# Editing a minibinder against Bacillus tRNA-Val4

A tyrosine on a target loop lies against the first helix of a 71-residue minibinder, offering both a ring to pack on and a hydroxyl for hydrogen bonding. Nearby are an exposed strand edge and acidic helices. The target is a Bacillus protein annotated as tRNA-Val4.

Target sequence: MIDFIMEYSFECKRDHLGYLRVILPAELEYFSDFIEDIVSVDEADEYLKLIQDVLDGSSEEYEIQLNTTIAYIKEDQTVIEHLYTENENDRSSMETEKFKKLILDWRDKIPQRYKSDD

Starting binder: ESPEERFERSQRVIRRAVERRRFARLYRYLPSSAFPRNPDGTVLLVARIRRKGGEPEYRLREVPVPLEALQ

Computed backbone of the complex, before any changes:
Amino acid sequence: MIDFIMEYSFECKRDHLGYLRVILPAELEYFSDFIEDIVSVDEADEYLKLIQDVLDGSSEEYEIQLNTTIAYIKEDQTVIEHLYTENENDRSSMETEKFKKLILDWRDKIPQRYKSDD
Amino acid sequence: ESPEERFERSQRVIRRAVERRRFARLYRYLPSSAFPRNPDGTVLLVARIRRKGGEPEYRLREVPVPLEALQ
């Protein structure tokens, strides 16, 4: 593994209000919106289980609707739909294996997602 | 109130917040008072999970509030 490059460009930065934000390329910004709405480790673990069931073939597809987005999770690809965007294109997609890795990375950040000196 | 009704009410609150003062990327900073409340005063959000062709299942979530509001 090359340590100087994130495997799929996962980065988190705090915004001007101190909240942790997931930084992704613009074409994947709806994935940031979905992932940031996962508010606890237990919630992340539930979604990781659902994703794994799809990857293993135990389930064909899941839909997960959070605050502003719906994830349509299939074995190969996951599509995020943003419900309230003003953009003409309200969808973006990535490989479901990569989506799983993003949620794993975010899971590690959830304990520090709110503003904190530590 | 049923889980579906709570989900729909939560979605109306979020839509209004996005449309009024907080564009799409800032809605998660909403104050807890903007979210649906249970009779006991707690605030919950609902996620909806659906297997293809199946019935929706709803998960109750604690309101994601700023640390300042929790302290």

All structures and binding changes here are computed, with none measured at the bench. Each design is made from the best so far, the incumbent, and compared with it.

## Y29F/R50P/R59A

What's the likely effect of Y29F/R50P/R59A?

Result: Likely a large loss in binding.

In the incumbent, binder Tyr29 touches target Leu17 and binder Arg59 forms a salt bridge with target Glu46. Arg50, on the binder's first strand, meets target Glu63 through both backbone and charge. The variant cannot be placed reliably. Proline lacks a backbone NH and may disrupt strand pairing, though the edits are not separated.

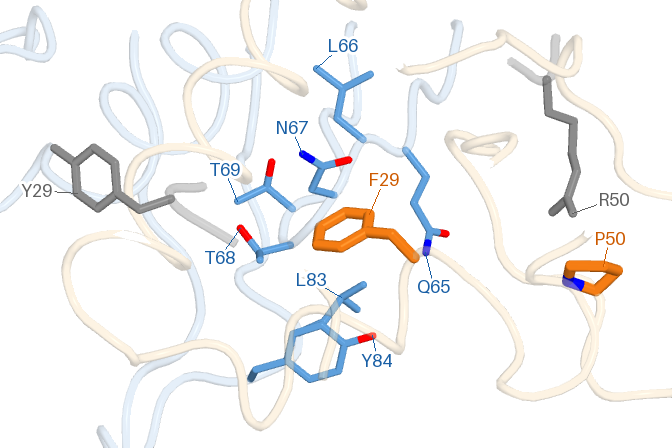
R50P and Y29F laid onto the incumbent's pose near target Gln65, Asn67 and Tyr84, with old side chains gray, new ones orange and target residues blue. The close-ups each come from a single predicted structure, whose polar contacts are dashed; the text counts only contacts that most of the models share.

## Q11F/R48L/R50N

Does Q11F/R48L/R50N weaken or strengthen the binder's grip?

Result: It greatly weakens the predicted grip.

Gln11, on the binder's first helix, hydrogen-bonds to target Tyr84 and the backbone of Leu66 and Asn67. Phenylalanine's side chain cannot do this. The other edits remove side chains that engage target Gln65 and Glu63. No dependable pose emerges, perhaps because these polar losses add up.

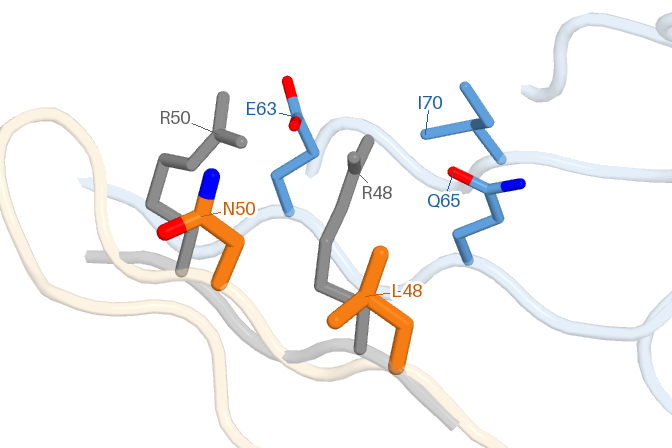
R48L and R50N beside target Glu63, Gln65 and Ile70.

## R59I/E62Q

Would R59I/E62Q be worth keeping?

Result: No, predicted binding declines steeply.

On the binder's second strand, Arg59 pairs with target Glu46, while Glu62 only grazes target Val39. Losing the salt bridge is the more plausible cause, but the variant's placement is too uncertain to confirm it.

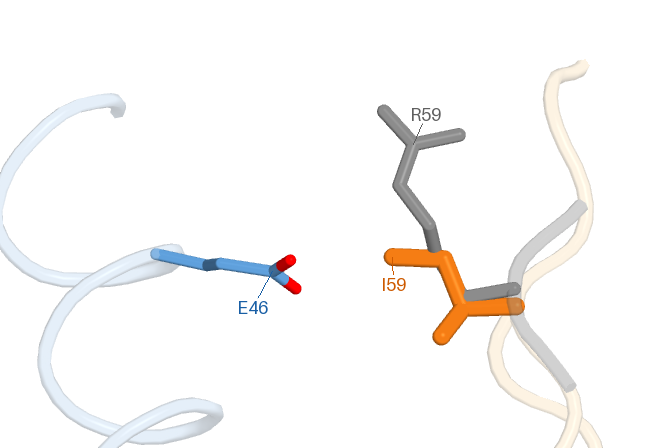
R59I beside target Glu46.

## A47I/P64V/E68W

Would swapping the incumbent for A47I/P64V/E68W improve our binder?

Result: No, it is a predicted setback.

Ala47, on the binder's first strand, brushes target Tyr47, Gln65 and Leu66. In the binder's tail, Pro64 grazes target Tyr114 and Glu68 has no stable partner. These light contacts explain little, and the new pose is unreliable.

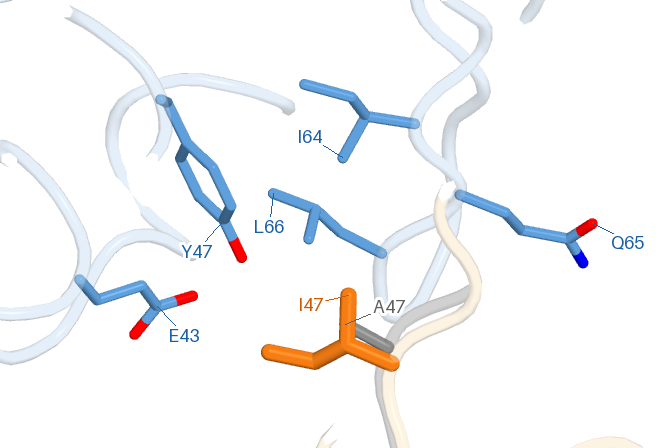
A47I among target Glu43, Tyr47, Gln65 and Leu66.

## P31R/A47R

Which way does binding move with P31R/A47R?

Result: Upward, as modelled. This design becomes the incumbent.

Where alanine hardly reached the target, binder Arg47 forms a salt bridge with target Glu43, rests on Leu66 and hydrogen-bonds to Asn67 and the Asp37 backbone. A long cation plausibly suits this acidic patch. Binder Arg31, on the second helix, makes no lasting contact, yet may contribute: the pose shifts, moving binder Tyr27 from target Asp37 and Asn67 to Leu17 and Tyr19.

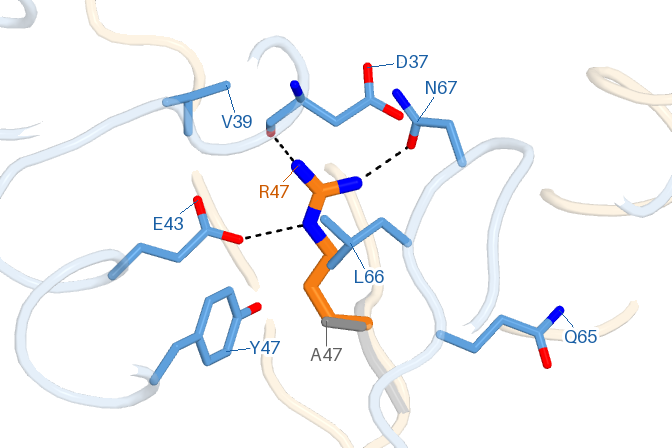
A47R among target Asp37, Glu43, Leu66 and Asn67.

## I14T/R47V/R51S

Is I14T/R47V/R51S a poorer binder than the incumbent?

Result: Yes, it is predicted to be far poorer.

Valine has neither the charge nor the reach that binder Arg47 uses at target Glu43. Binder Ile14 and Arg51, which lie against target Asn67 and Tyr62 respectively, also shrink. Without a trustworthy pose, any of these losses could be responsible.

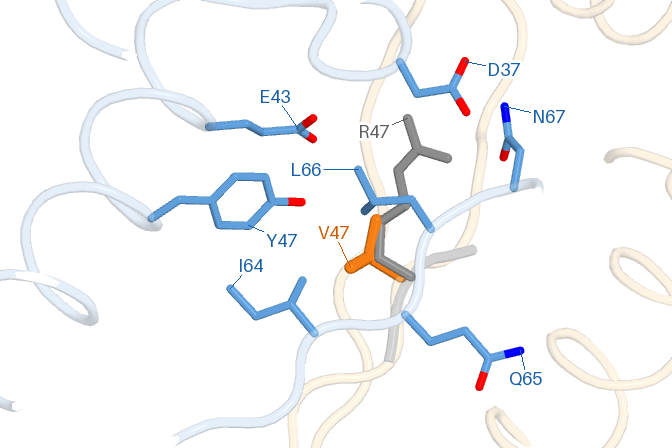
R47V near target Asp37, Glu43, Leu66 and Asn67.

## E19R/R47A

What should we expect from E19R/R47A?

Result: Likely a loss in binding.

Binder position 19, on the first helix, has no steady partner before or after. Binder Ala47 gives up arginine's polar bonds and merely skims target Tyr47, Gln65 and Leu66, while binder Tyr29 leaves target Asn67 and Thr68. Those losses may matter here, but so may the charge reversal at 19.

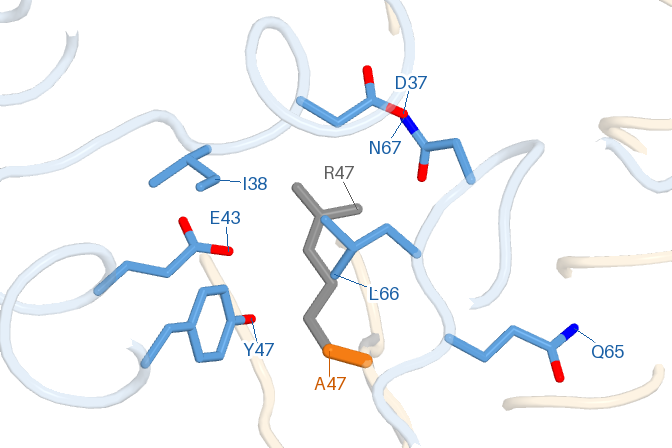
R47A near target Asp37, Glu43, Tyr47 and Asn67.

## Q11S/I49S

Does Q11S/I49S tighten or loosen the hold on the target?

Result: It loosens the modelled hold considerably.

Binder Ser11 seems too short for glutamine's hydrogen bonds and scarcely reaches target Tyr84. On the first strand, binder Ile49 fills a hydrophobic patch of target Tyr47, Leu50 and Tyr62, whereas serine touches only target Ile64. The pose shifts, and new backbone bonds to target Asn67 apparently fail to compensate.

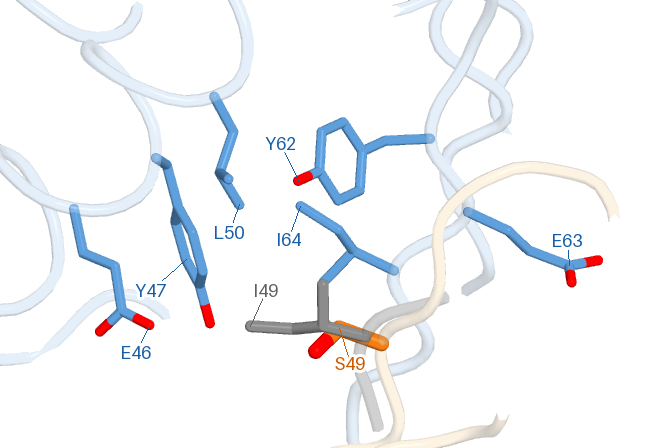
I49S among target Tyr47, Leu50, Tyr62 and Ile64.

## F7V/R22Y

If we adopt F7V/R22Y, does it earn its place?

Result: No, expected binding falls sharply.

Phe7, on the binder's first helix, covers target Gln65, and the binder's loop residue Arg22 pairs with target Glu86. Valine offers less surface and tyrosine no charge, so either could hurt. The variant finds no convincing pose.

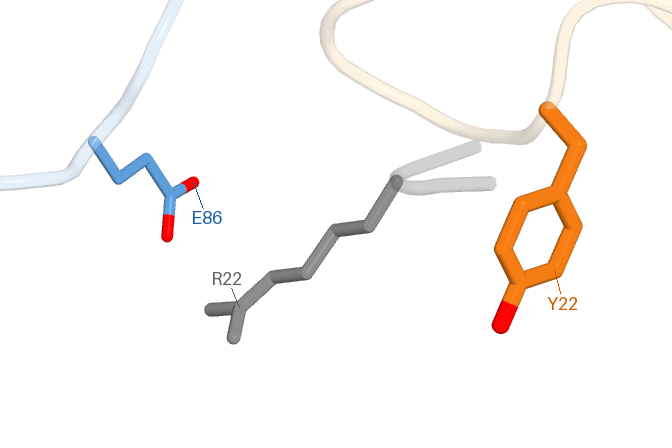
R22Y laid onto the incumbent's pose beside target Glu86.

## R25H/R59Y

Would trading the incumbent for R25H/R59Y move us forward?

Result: No, it is a large computed setback.

The binder's loop residue Arg25 lies against target Arg21, so histidine might ease a repulsion. However, tyrosine at binder position 59 cannot keep the salt bridge to target Glu46. The pose is uncertain, but the result fits the earlier designs that replace Arg59.

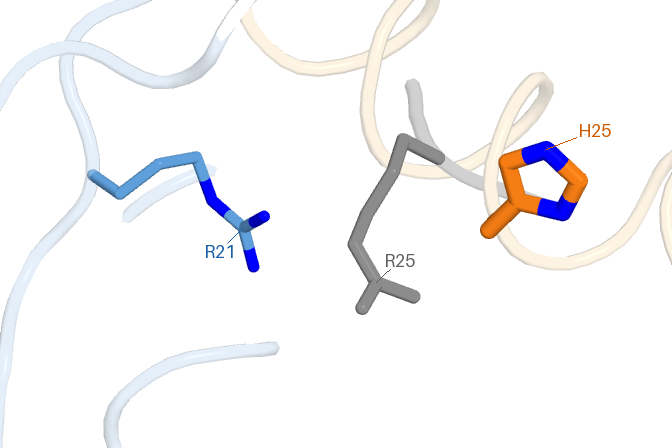
R25H laid onto the incumbent's pose beside target Arg21.

## Q11D/R25S

In which direction does Q11D/R25S take binding?

Result: Steeply downward, in the prediction.

Binder Gln11 hydrogen-bonds to target Gln65, Tyr84 and the backbone of Leu66 and Asn67. Aspartate is shorter and lacks the amide donor, probably a poor match. Serine at binder position 25 also removes the side chain resting on target Arg21. The new contacts cannot be read reliably.

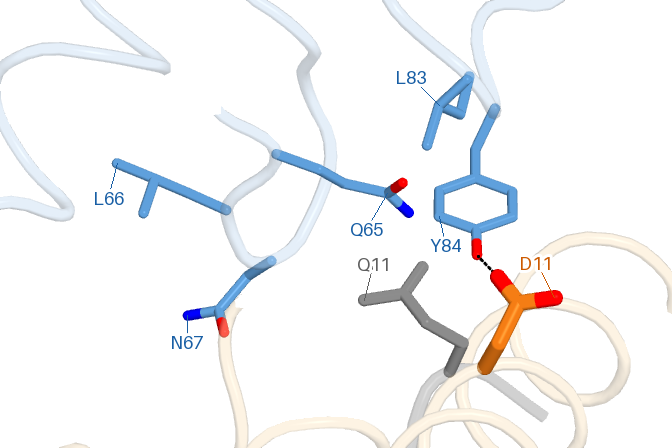
Q11D near target Gln65, Leu66, Asn67 and Tyr84.

## V18A/V46L/R47A

Does V18A/V46L/R47A bind less well than the incumbent?

Result: No, it is predicted to bind better, and becomes the incumbent.

On the first helix, binder Ala18 keeps valine's contact with target Tyr84. Binder position 46, on the first strand, still has no steady partner, and Ala47 surrenders arginine's bonds. The pose shifts: binder Gln11 gains a backbone hydrogen bond with target Tyr84, binder Arg25 settles on target Asp33, and binder Tyr27 bonds to target Glu36. Since R47A loses when paired with E19R, its companions seem to matter, perhaps by changing how the binder seats.

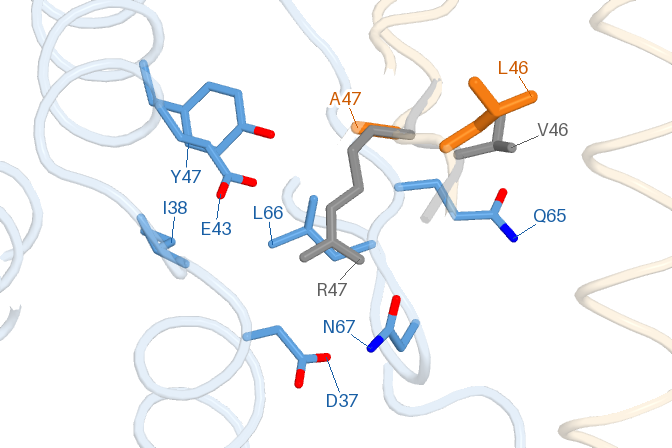
R47A and V46L near target Asp37, Glu43, Tyr47 and Leu66.

## R25D/R50S/E68V

What is R25D/R50S/E68V likely to do?

Result: A large loss in binding is predicted.

Binder Arg25 now forms salt bridges with target Glu29 and Asp33. Aspartate loses them, probably repelled by those acids. Binder Ser50 retains the backbone bond with target Glu63, while Val68 in the binder's tail only brushes target Leu17, where glutamate made fuller contact.

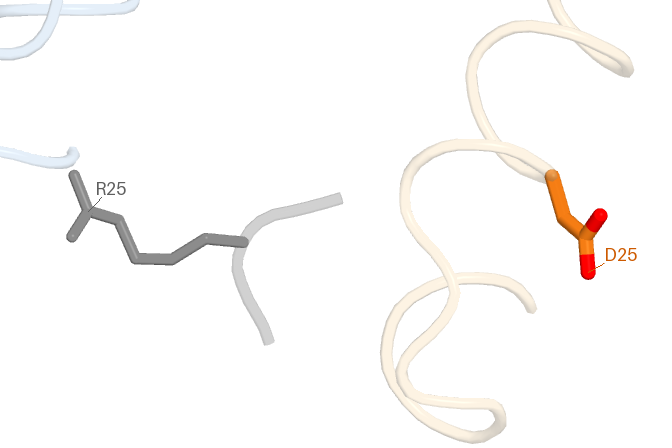
R25D with the incumbent laid onto the new pose and no target residue close enough to draw.

## V13E/F23D/L45K

Is the grip stronger or weaker with V13E/F23D/L45K?

Result: Much weaker, as computed.

On the first strand, binder Leu45 grazes target Asn67, whereas lysine reaches target Asp37 and Val39 and pairs with Glu43. Yet the pose shifts and binder Tyr27 leaves target Tyr19 and Arg21. Binder positions 13 and 23 have no steady target contact either way, so acids replacing hydrophobic residues there may unsettle the binder's own fold.

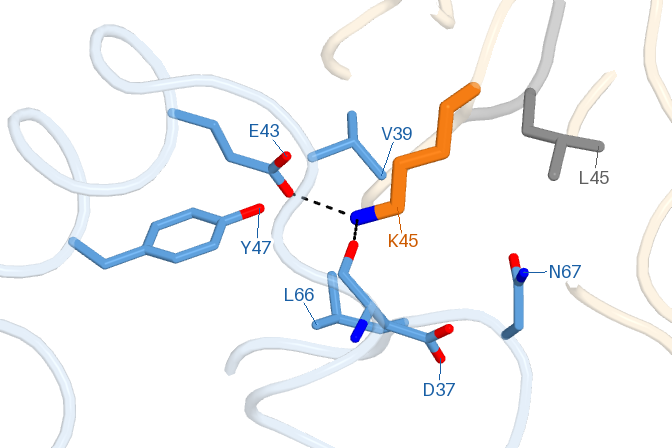
L45K among target Asp37, Val39, Glu43 and Asn67.

## I49H/R50M

Is I49H/R50M worth adopting?

Result: No, modelled binding drops a long way.

Binder Ile49 nestles against target Leu50, Tyr62 and Ile64, where polar histidine probably fits poorly. Binder Arg50 now holds target Glu63 through its backbone, which methionine could also do. Suspicion therefore falls on I49H, though no reliable pose confirms it.

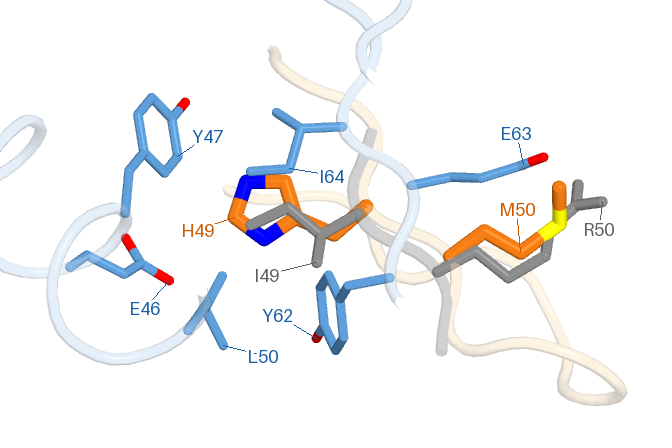
I49H and R50M near target Leu50, Tyr62, Glu63 and Ile64.

## L45F/P66D/Q71E

Would L45F/P66D/Q71E improve on the incumbent?

Result: No, a major setback is expected.

Binder Phe45 meets target Asn67 more fully than leucine, but in the tail Asp66 loses proline's contact with target Tyr19. The binder's terminal position 71 stays unengaged. The pose shifts, parting binder Arg25 from target Asp33. Aspartate may suit an aromatic surface poorly, or the bulkier phenylalanine may displace the binder.

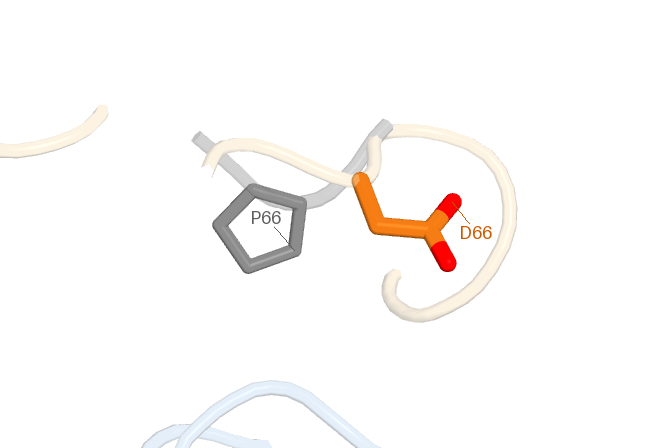
P66D with the incumbent laid onto the new pose and no target residue within drawing range.

## L45V/R48N

Does binding go up or down with L45V/R48N?

Result: Far down, by prediction.

Both edits lie on the binder's first strand. Leu45 has little contact to lose, but Arg48 lies along target Gln65, bonding through backbone and side chain. Asparagine may be too short to do the same, although the variant's placement is unresolved.

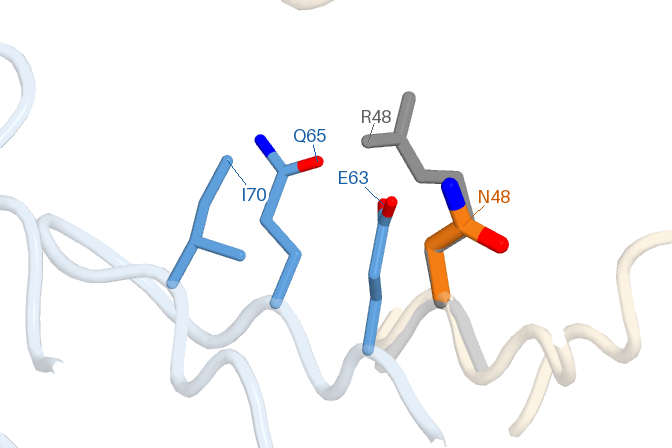
R48N beside target Glu63, Gln65 and Ile70.

## Y27L/I49S

Is Y27L/I49S a weaker binder than the incumbent?

Result: Yes, predicted binding is far weaker.

On the second helix, binder Tyr27 rests on target Tyr19 and Arg21 and hydrogen-bonds to Glu36. Leucine, lacking ring and hydroxyl, only skims target Asp37, Asn67 and Thr68. Binder Ser49 hardly touches the patch that isoleucine fills, and the pose shifts. Both losses plausibly contribute.

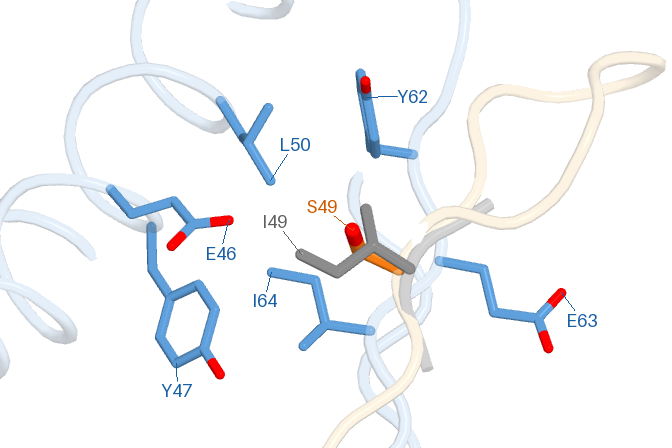
I49S near target Leu50, Tyr62, Glu63 and Ile64.

## What the target wants

The best design comes from V18A/V46L/R47A and is predicted to bind far better than the start. With position 47 back to alanine, its net edits are V18A/P31R/V46L. Only binder Ala18 among them steadily touches the target, so the gain is probably indirect.

Final binder: ESPEERFERSQRVIRRAAERRRFARLYRYLRSSAFPRNPDGTVLLLARIRRKGGEPEYRLREVPVPLEALQ

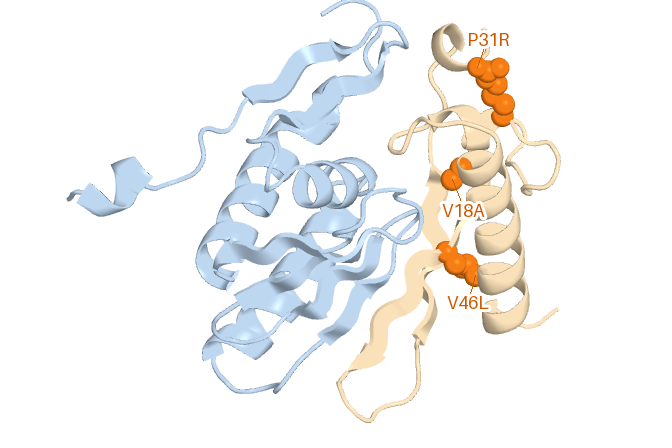
The whole final complex, target pale blue and binder pale orange, with the side chains changed by V18A/P31R/V46L as orange spheres.

Because every design combines edits, preferences at single positions remain inferences. The predictions favor a binder strand paired with the backbone of target Glu61, Glu63 and Gln65, carrying a long polar Arg48 over target Gln65 and a hydrophobic Ile49 against target Leu50, Tyr62 and Ile64. On the binder's first helix, they favor the amide of Gln11 beside target Asn67 and Tyr84, flanked by nonpolar Phe7 and Ile14.

Facing the acidic helices, they favor positive charge: binder Arg25 at target Glu29 and Asp33, and binder Arg59 at target Glu46. Binder Arg61, never edited, likewise meets target Glu43. The rings of binder Tyr27 and Pro66 cover target Tyr19.

The predictions disfavor proline in the pairing strand, polar residues at binder position 49, acids at 11 or 25, loss of the charge at 59, and acids in place of hydrophobic residues that may support the binder's fold.